# Mutations at the interface of a minibinder and a bacterial cupin

The surface covered by this 80-residue minibinder consists mostly of loops, together with parts of a strand and a helix, on a bacterial cupin type-2 domain-containing protein. All structures and effects on binding are computed, not measured.

Target sequence: MRAADAAPRTKPSNYPEPFASRMTGREKRALGDVFGLRNFGVNQTRLAPGAISALRHHHTKQDEFIYILQGHPTLLTDEGATALAPGMCAGFVAGSGNGHQLMNQTEDDVVYLEVGDRTPGDEGHYPDDDLQAVMRDGAWVFMHKDGTPYPSTKTP

Starting binder sequence: GPERKSLFINFANEKEMEAVIKALGLDINFDAEEEDEDAPITPVVIKREGGPPLVRFRGIEENREEALKEILKLQRELRR

This is the structural model for those sequences.
Amino acid sequence: MRAADAAPRTKPSNYPEPFASRMTGREKRALGDVFGLRNFGVNQTRLAPGAISALRHHHTKQDEFIYILQGHPTLLTDEGATALAPGMCAGFVAGSGNGHQLMNQTEDDVVYLEVGDRTPGDEGHYPDDDLQAVMRDGAWVFMHKDGTPYPSTKTP
Amino acid sequence: GPERKSLFINFANEKEMEAVIKALGLDINFDAEEEDEDAPITPVVIKREGGPPLVRFRGIEENREEALKEILKLQRELRR
Repeated sequence: MRAADAAPRTKPSNYPEPFASRMTGREKRALGDVFGLRNFGVNQTRLAPGAISALRHHHTKQDEFIYILQGHPTLLTDEGATALAPGMCAGFVAGSGNGHQLMNQTEDDVVYLEVGDRTPGDEGHYPDDDLQAVMRDGAWVFMHKDGTPYPSTKTP
Repeated sequence: GPERKSLFINFANEKEMEAVIKALGLDINFDAEEEDEDAPITPVVIKREGGPPLVRFRGIEENREEALKEILKLQRELRR
């Protein structure tokens, strides 16, 4: 199939507010899910001018890989900001602690492929925000760094 | 290329945008029809329906990396 024929995700973000609104201008196509892949996710993601891939983050158990298809995003890591171009790629080893994020700071759309594994028991950590995430009962639970839940956490 | 002439920043909200612009010693330029090509940084709010404030910084070709680094630092401090 063509990637453009996969419907974009209707929910723009799983983050609680105020973080969800910061994801404006990001559009994800969950290509791996179209084919029923279980062990890793594959997304083709478009970033409009000013949009970000995610809050800057790292995973404890899940590897990530990105490949730039179009545009000139900025990759922000613990080492600083790096300009990327089509054909460039990057990988982020689980457990490294290296916070990473793509940003489109240009007037043209950015398109990239994202691959992430689905190793169970993963956690997401966000160096720049009062946020962390743990996988519980097949869903991400978002909380403050002190462990108190955000309002978007559903009550039983 | 053309991407070097402008820097586009989504701010989390208007309070963050105003705080960052103020900290940089700049004025916000609404509905700019003409740009001052001699100004090193010229913030223009891009009007859109919904979403957080989007700002284009023009006139920054020589200062782009320095401006970006300072904006990211300020955003990080304000978001903590």

In the starting model, the binder's first strand lies along target P49, G50 and Q105 to E107. Its second helix reaches target Q105, L76, M103, D128 and R22. Each step mutates the current lead, meaning the best binder so far, and is compared with it.

## The first strand, second helix and third strand

Step 1: were the binder to take on L7D+R64N+R76T, the predicted result would be a large loss of binding. In the lead, L7 rests against target Q105, R64 hydrogen-bonds to that residue's backbone, and R76 forms a salt bridge with target D128. The variant cannot be placed reliably, and the loss cannot be assigned to any one mutation.

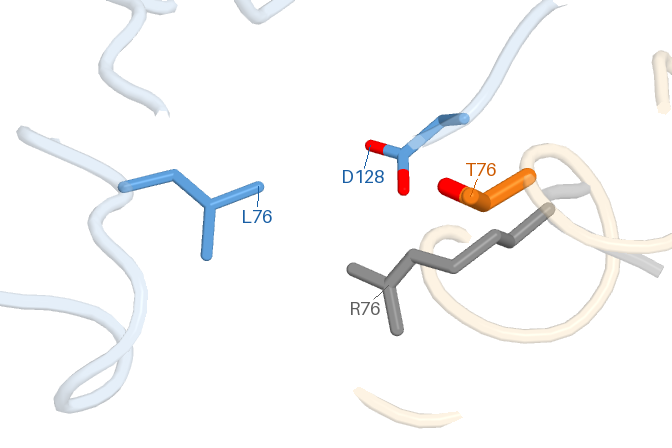
R76T overlaid on the earlier pose, with the old side chain gray, the new one orange, and target L76 and D128 blue. The close-ups each come from a single predicted structure, whose polar contacts are dashed; the text follows the consensus of the predictions, so the two can differ.

Step 2: here is what F8D does to this binder: it lowers predicted affinity. F8, in the first strand, contacts target P49, Q105, T106 and E107 and shares a backbone hydrogen bond with Q105. The variant has no dependable pose, perhaps because aspartate removes nonpolar surface and brings negative charge near target E107.

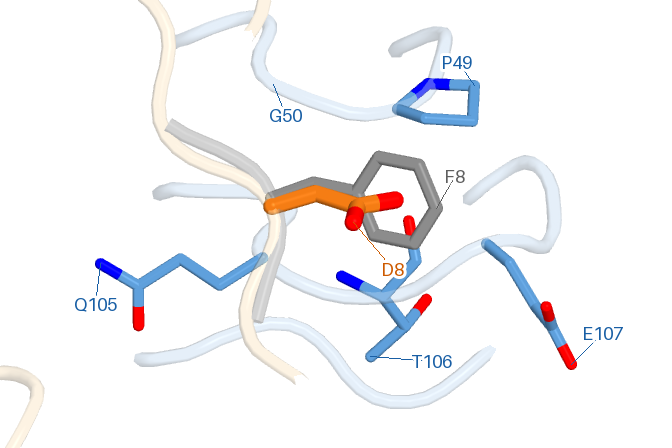
F8D overlaid on the earlier pose, with target P49, G50 and Q105 to E107.

Step 3: following L72H, modelled binding is reduced. L72, on the second helix, meets the hydrophobic target residues L76 and M103. The variant's placement is uncertain, but a polar ring plausibly suits this patch less well than leucine.

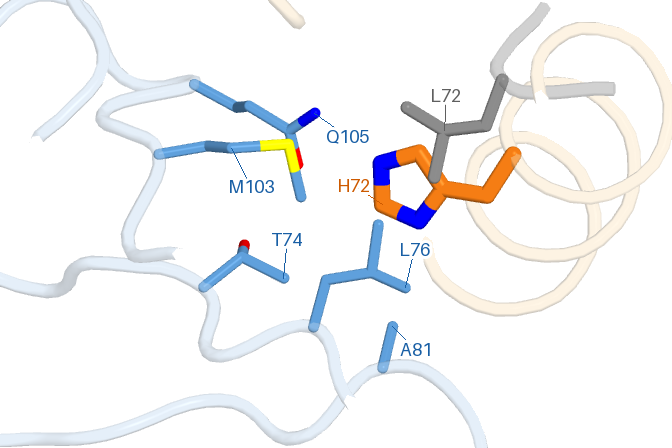
L72H with target T74, L76, A81, M103 and Q105.

Step 4: what F8Q+R79E+R80S does to predicted binding is reduce it sharply. It replaces the aromatic ring at position 8 and reverses the charge of R79, which lies against target R22, while R80 has no lasting contact. No reliable pose emerges, and the three effects cannot be separated.

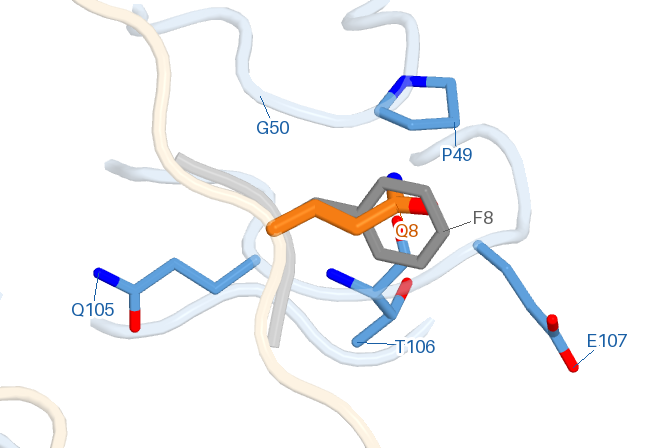
F8Q overlaid on the earlier pose, with target P49, G50 and Q105 to E107.

Step 5: were the binder to carry L54Y, the expected result would be weaker binding. L54, in the third strand, only grazes target P49 and G50. Tyrosine may be too bulky beside this loop, although the variant gives no clear pose to confirm it.

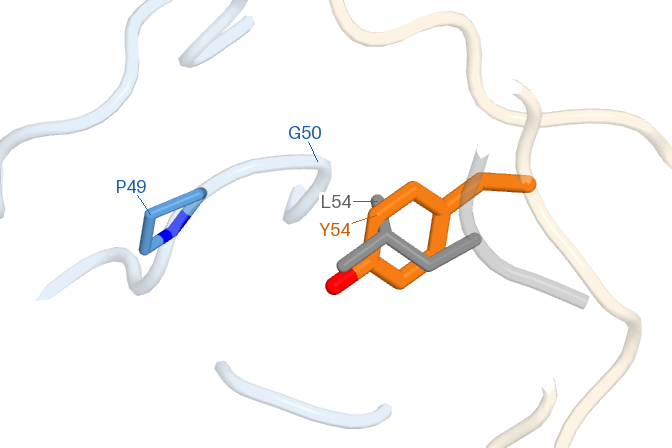
L54Y with target P49 and G50.

Step 6: N10Q greatly raises the binder's predicted affinity. N10, in the first strand, sits against target G50 and hydrogen-bonds to its backbone, whereas Q10 bonds to the backbone of target R22. Glutamine's extra methylene probably lets the same amide group reach the target helix. Binder P52 also moves from target T24 to S21 and R22, binder R48 settles against T24, and binder R79 stops packing against R22. This variant becomes the current lead.

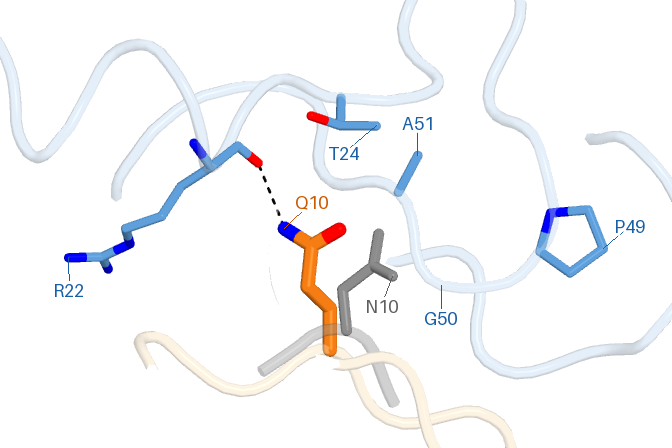
N10Q with target R22, T24, P49, G50 and A51.

## Positions facing target R22 and Q105

Step 7: following R79A, computed binding is reduced. R79, near the end of the second helix, lies close to the likewise positive target R22, and alanine makes no persistent contact. Binder S6 gains contact with target E107, while binder L54 loses target P49. Removing a like charge might seem helpful, and the contacts do not readily explain the loss.

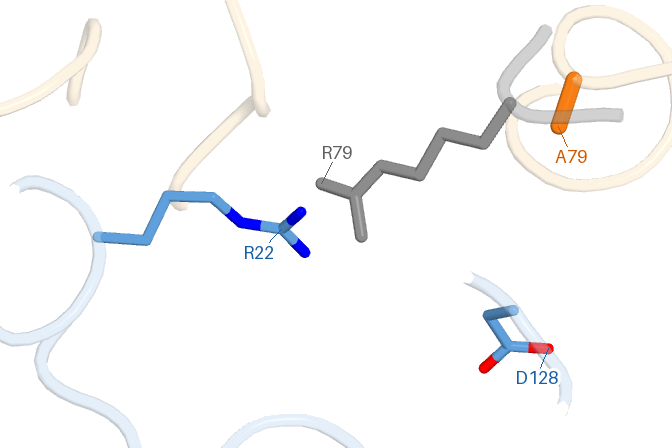
R79A with target R22 and D128.

Step 8: relative to the current lead, L7E+R64A+R79E greatly reduces predicted binding. E7 only brushes target Q105, A64 loses the hydrogen bond to its backbone, and E79 forms no stable pair with target R22 despite their opposite charges. The binder shifts, and its L54 leaves target P49. A looser hold around Q105 may contribute, but no mutation is isolated.

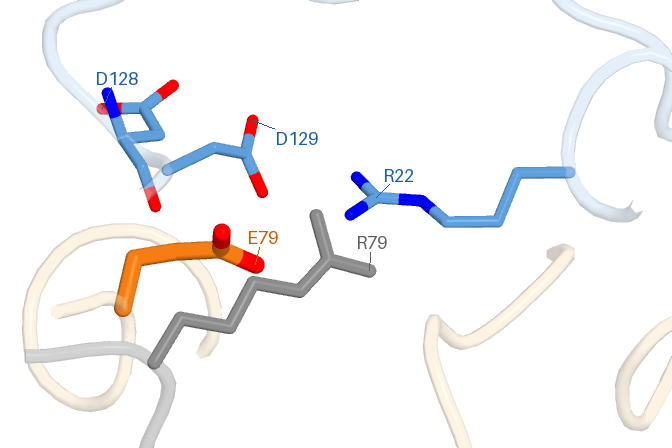
R79E with target R22, D128 and D129.

Step 9: were the binder to adopt L7P, a large loss of binding would be expected. Leucine's packing against target Q105 dwindles to a faint contact, and binder L54 slides from target P49 to G50. Proline lacks a backbone NH and fits strands poorly, so it may also distort the segment that pairs with the target.

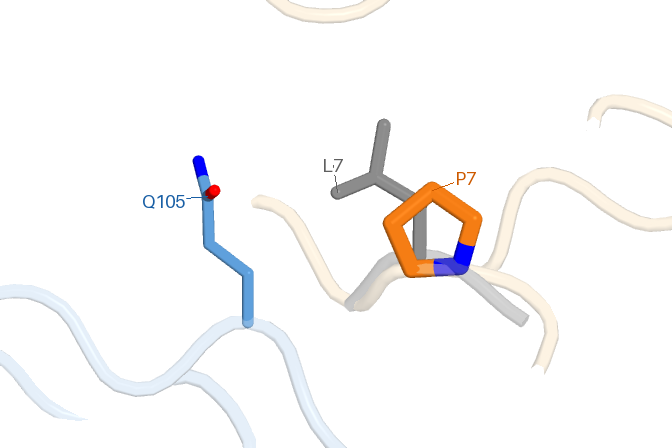
L7P with target Q105.

Step 10: here is what R79V does: it lowers modelled affinity. Like alanine, valine gives up the approach to target R22 without finding another partner, and binder L54 again loses target P49. Both results suggest that arginine contributes something the direct contacts miss, possibly longer-range attraction to target D128 and D129.

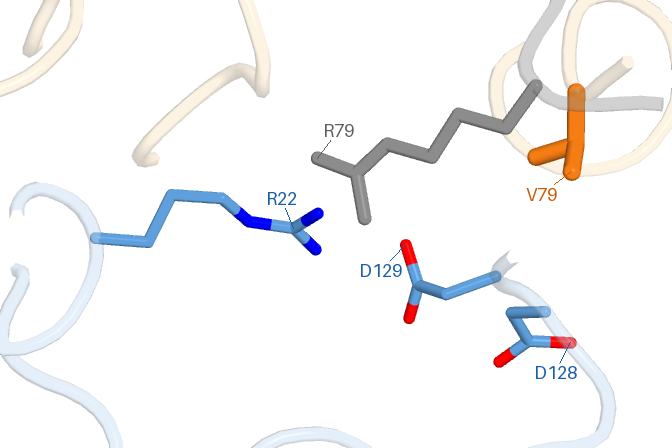
R79V with target R22, D128 and D129.

Step 11: following P2S+F8H+R64H, predicted binding is weaker. Loop position 2 has no regular partner before or after, H8 keeps the contacts of F8, and H64 loses the hydrogen bond to target Q105. Binder S6 gains a hydrogen bond to target E107, while binder L54 loses target P49. Either the more polar ring or the missing bond could be responsible.

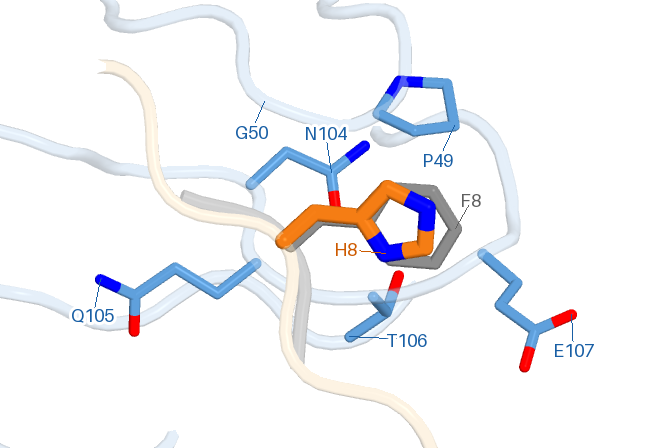
F8H with target P49, G50 and N104 to E107.

## The loop beside target T24 and the nonpolar contacts

Step 12: what G51D does to computed binding is reduce it. This loop glycine lightly touches target S21 and T24. Aspartate keeps only a marginal contact with T24, and binder R48 no longer packs there. A charged group may be poorly accommodated, or may draw R48 away.

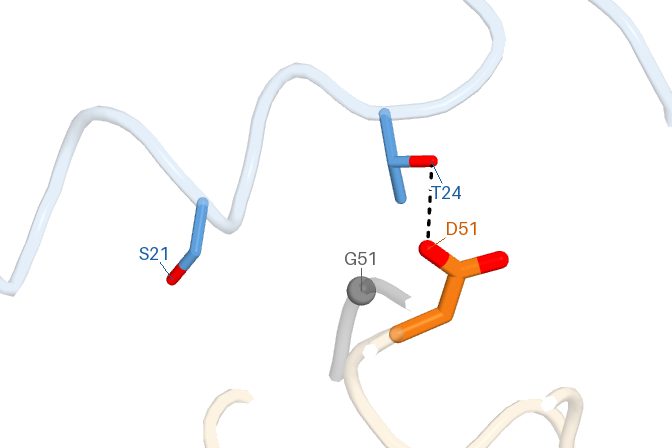
G51D with target S21 and T24.

Step 13: were the binder to take on L72N, predicted binding would fall steeply. Leucine packs against target L76 and M103, whereas asparagine scarcely reaches L76. Together with L72H, this suggests that the patch needs a nonpolar partner.

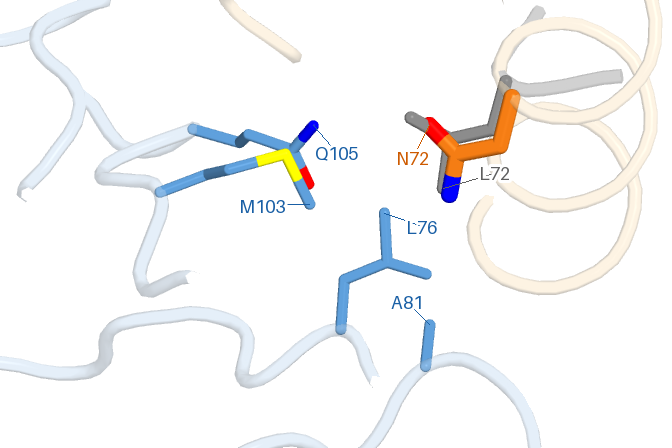
L72N with target L76, A81, M103 and Q105.

Step 14: F8I raises the binder's modelled affinity. Isoleucine keeps the backbone hydrogen bond with target Q105 and the packing against Q105 and E107, but gives up P49 and T106. Binder S6 now hydrogen-bonds to target E107, and binder Q10 adds packing against target R22 and a bond to the G50 backbone. Binder I9, L54 and L72 lose target Q105, P49 and M103, respectively. A smaller, β-branched side chain may seat the strand better for hydrogen bonding. F8I joins N10Q in the current lead.

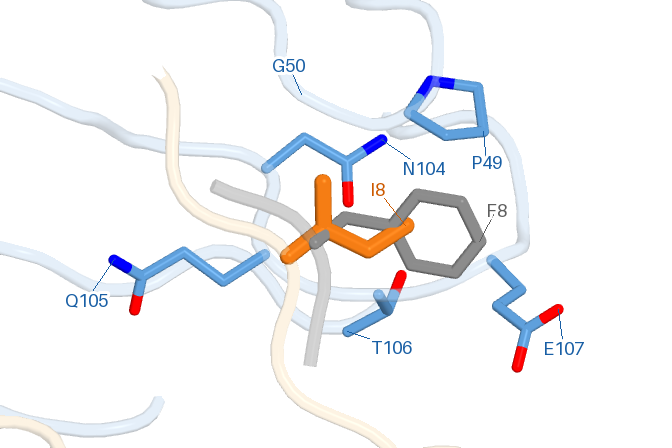
F8I with target P49, G50 and N104 to E107.

Step 15: following D38S+G51A+I60T, predicted binding is enhanced. A51 rests against target T24, which glycine only skims, while loop positions 38 and 60 have no consistent target contact in either design. Binder E3 loses contact with target H72, and binder R48 and R64 lose hydrogen bonds to the backbones of target T24 and Q105. The added methyl group is a plausible contributor, but it is not tested alone. All three mutations are carried forward.

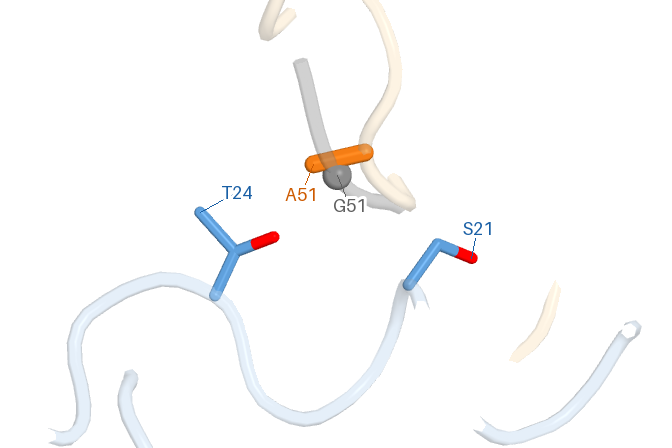
G51A with target S21 and T24.

Step 16: relative to the current lead, I8F+Q10N+A51G greatly reduces expected binding. All three restore starting residues. F8 regains target P49 and T106, but N10 reaches target G50 without R22, G51 loosens its contact with target T24, and binder L54 leaves target G50. The loss agrees with the separate gains from N10Q and F8I, and the lead is unchanged.

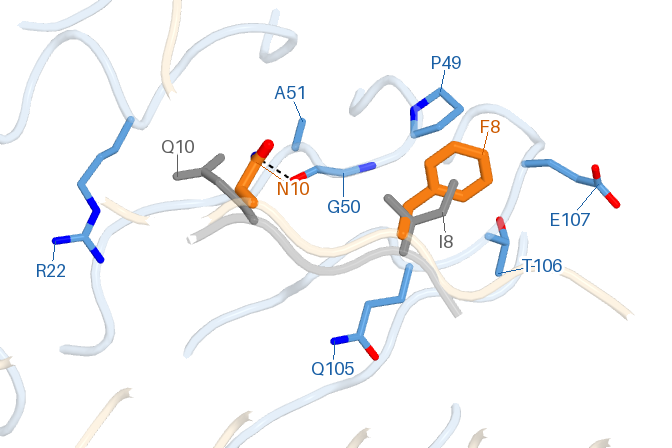
I8F+Q10N with target R22, P49 to A51 and Q105 to E107.

## The interface as a whole

The best design comes from step 15 and carries F8I+N10Q+D38S+G51A+I60T. It is predicted to bind far better than the starting design, with a confidently modelled interface.

Final binder sequence: GPERKSLIIQFANEKEMEAVIKALGLDINFDAEEEDESAPITPVVIKREGAPPLVRFRGTEENREEALKEILKLQRELRR

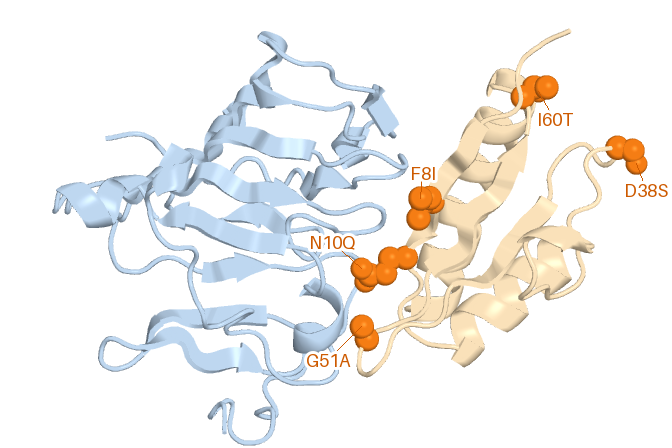
The final complex, with the target pale blue, the binder pale orange, and side chains that differ from the start as orange spheres.

The predictions favor a binder strand that hydrogen-bonds to the backbone of target Q105, with leucine at position 7 and a compact hydrophobic residue, isoleucine, at position 8. At position 10 they favor glutamine, whose amide can bridge the backbones of target R22 and G50. On the second helix, they prefer leucine at 72 against target L76, and arginine at 79 despite the nearby positive charge. Alanine at binder position 51 appears to suit target T24, though its support comes only from combined mutations.

The predictions disfavor proline at 7, aspartate at 8 or 51, bulky tyrosine at 54, polar side chains at 72 and small nonpolar ones at 79. Overall, they favor modestly sized hydrophobic side chains at the packing sites, combined with hydrogen bonds to the target's exposed backbone.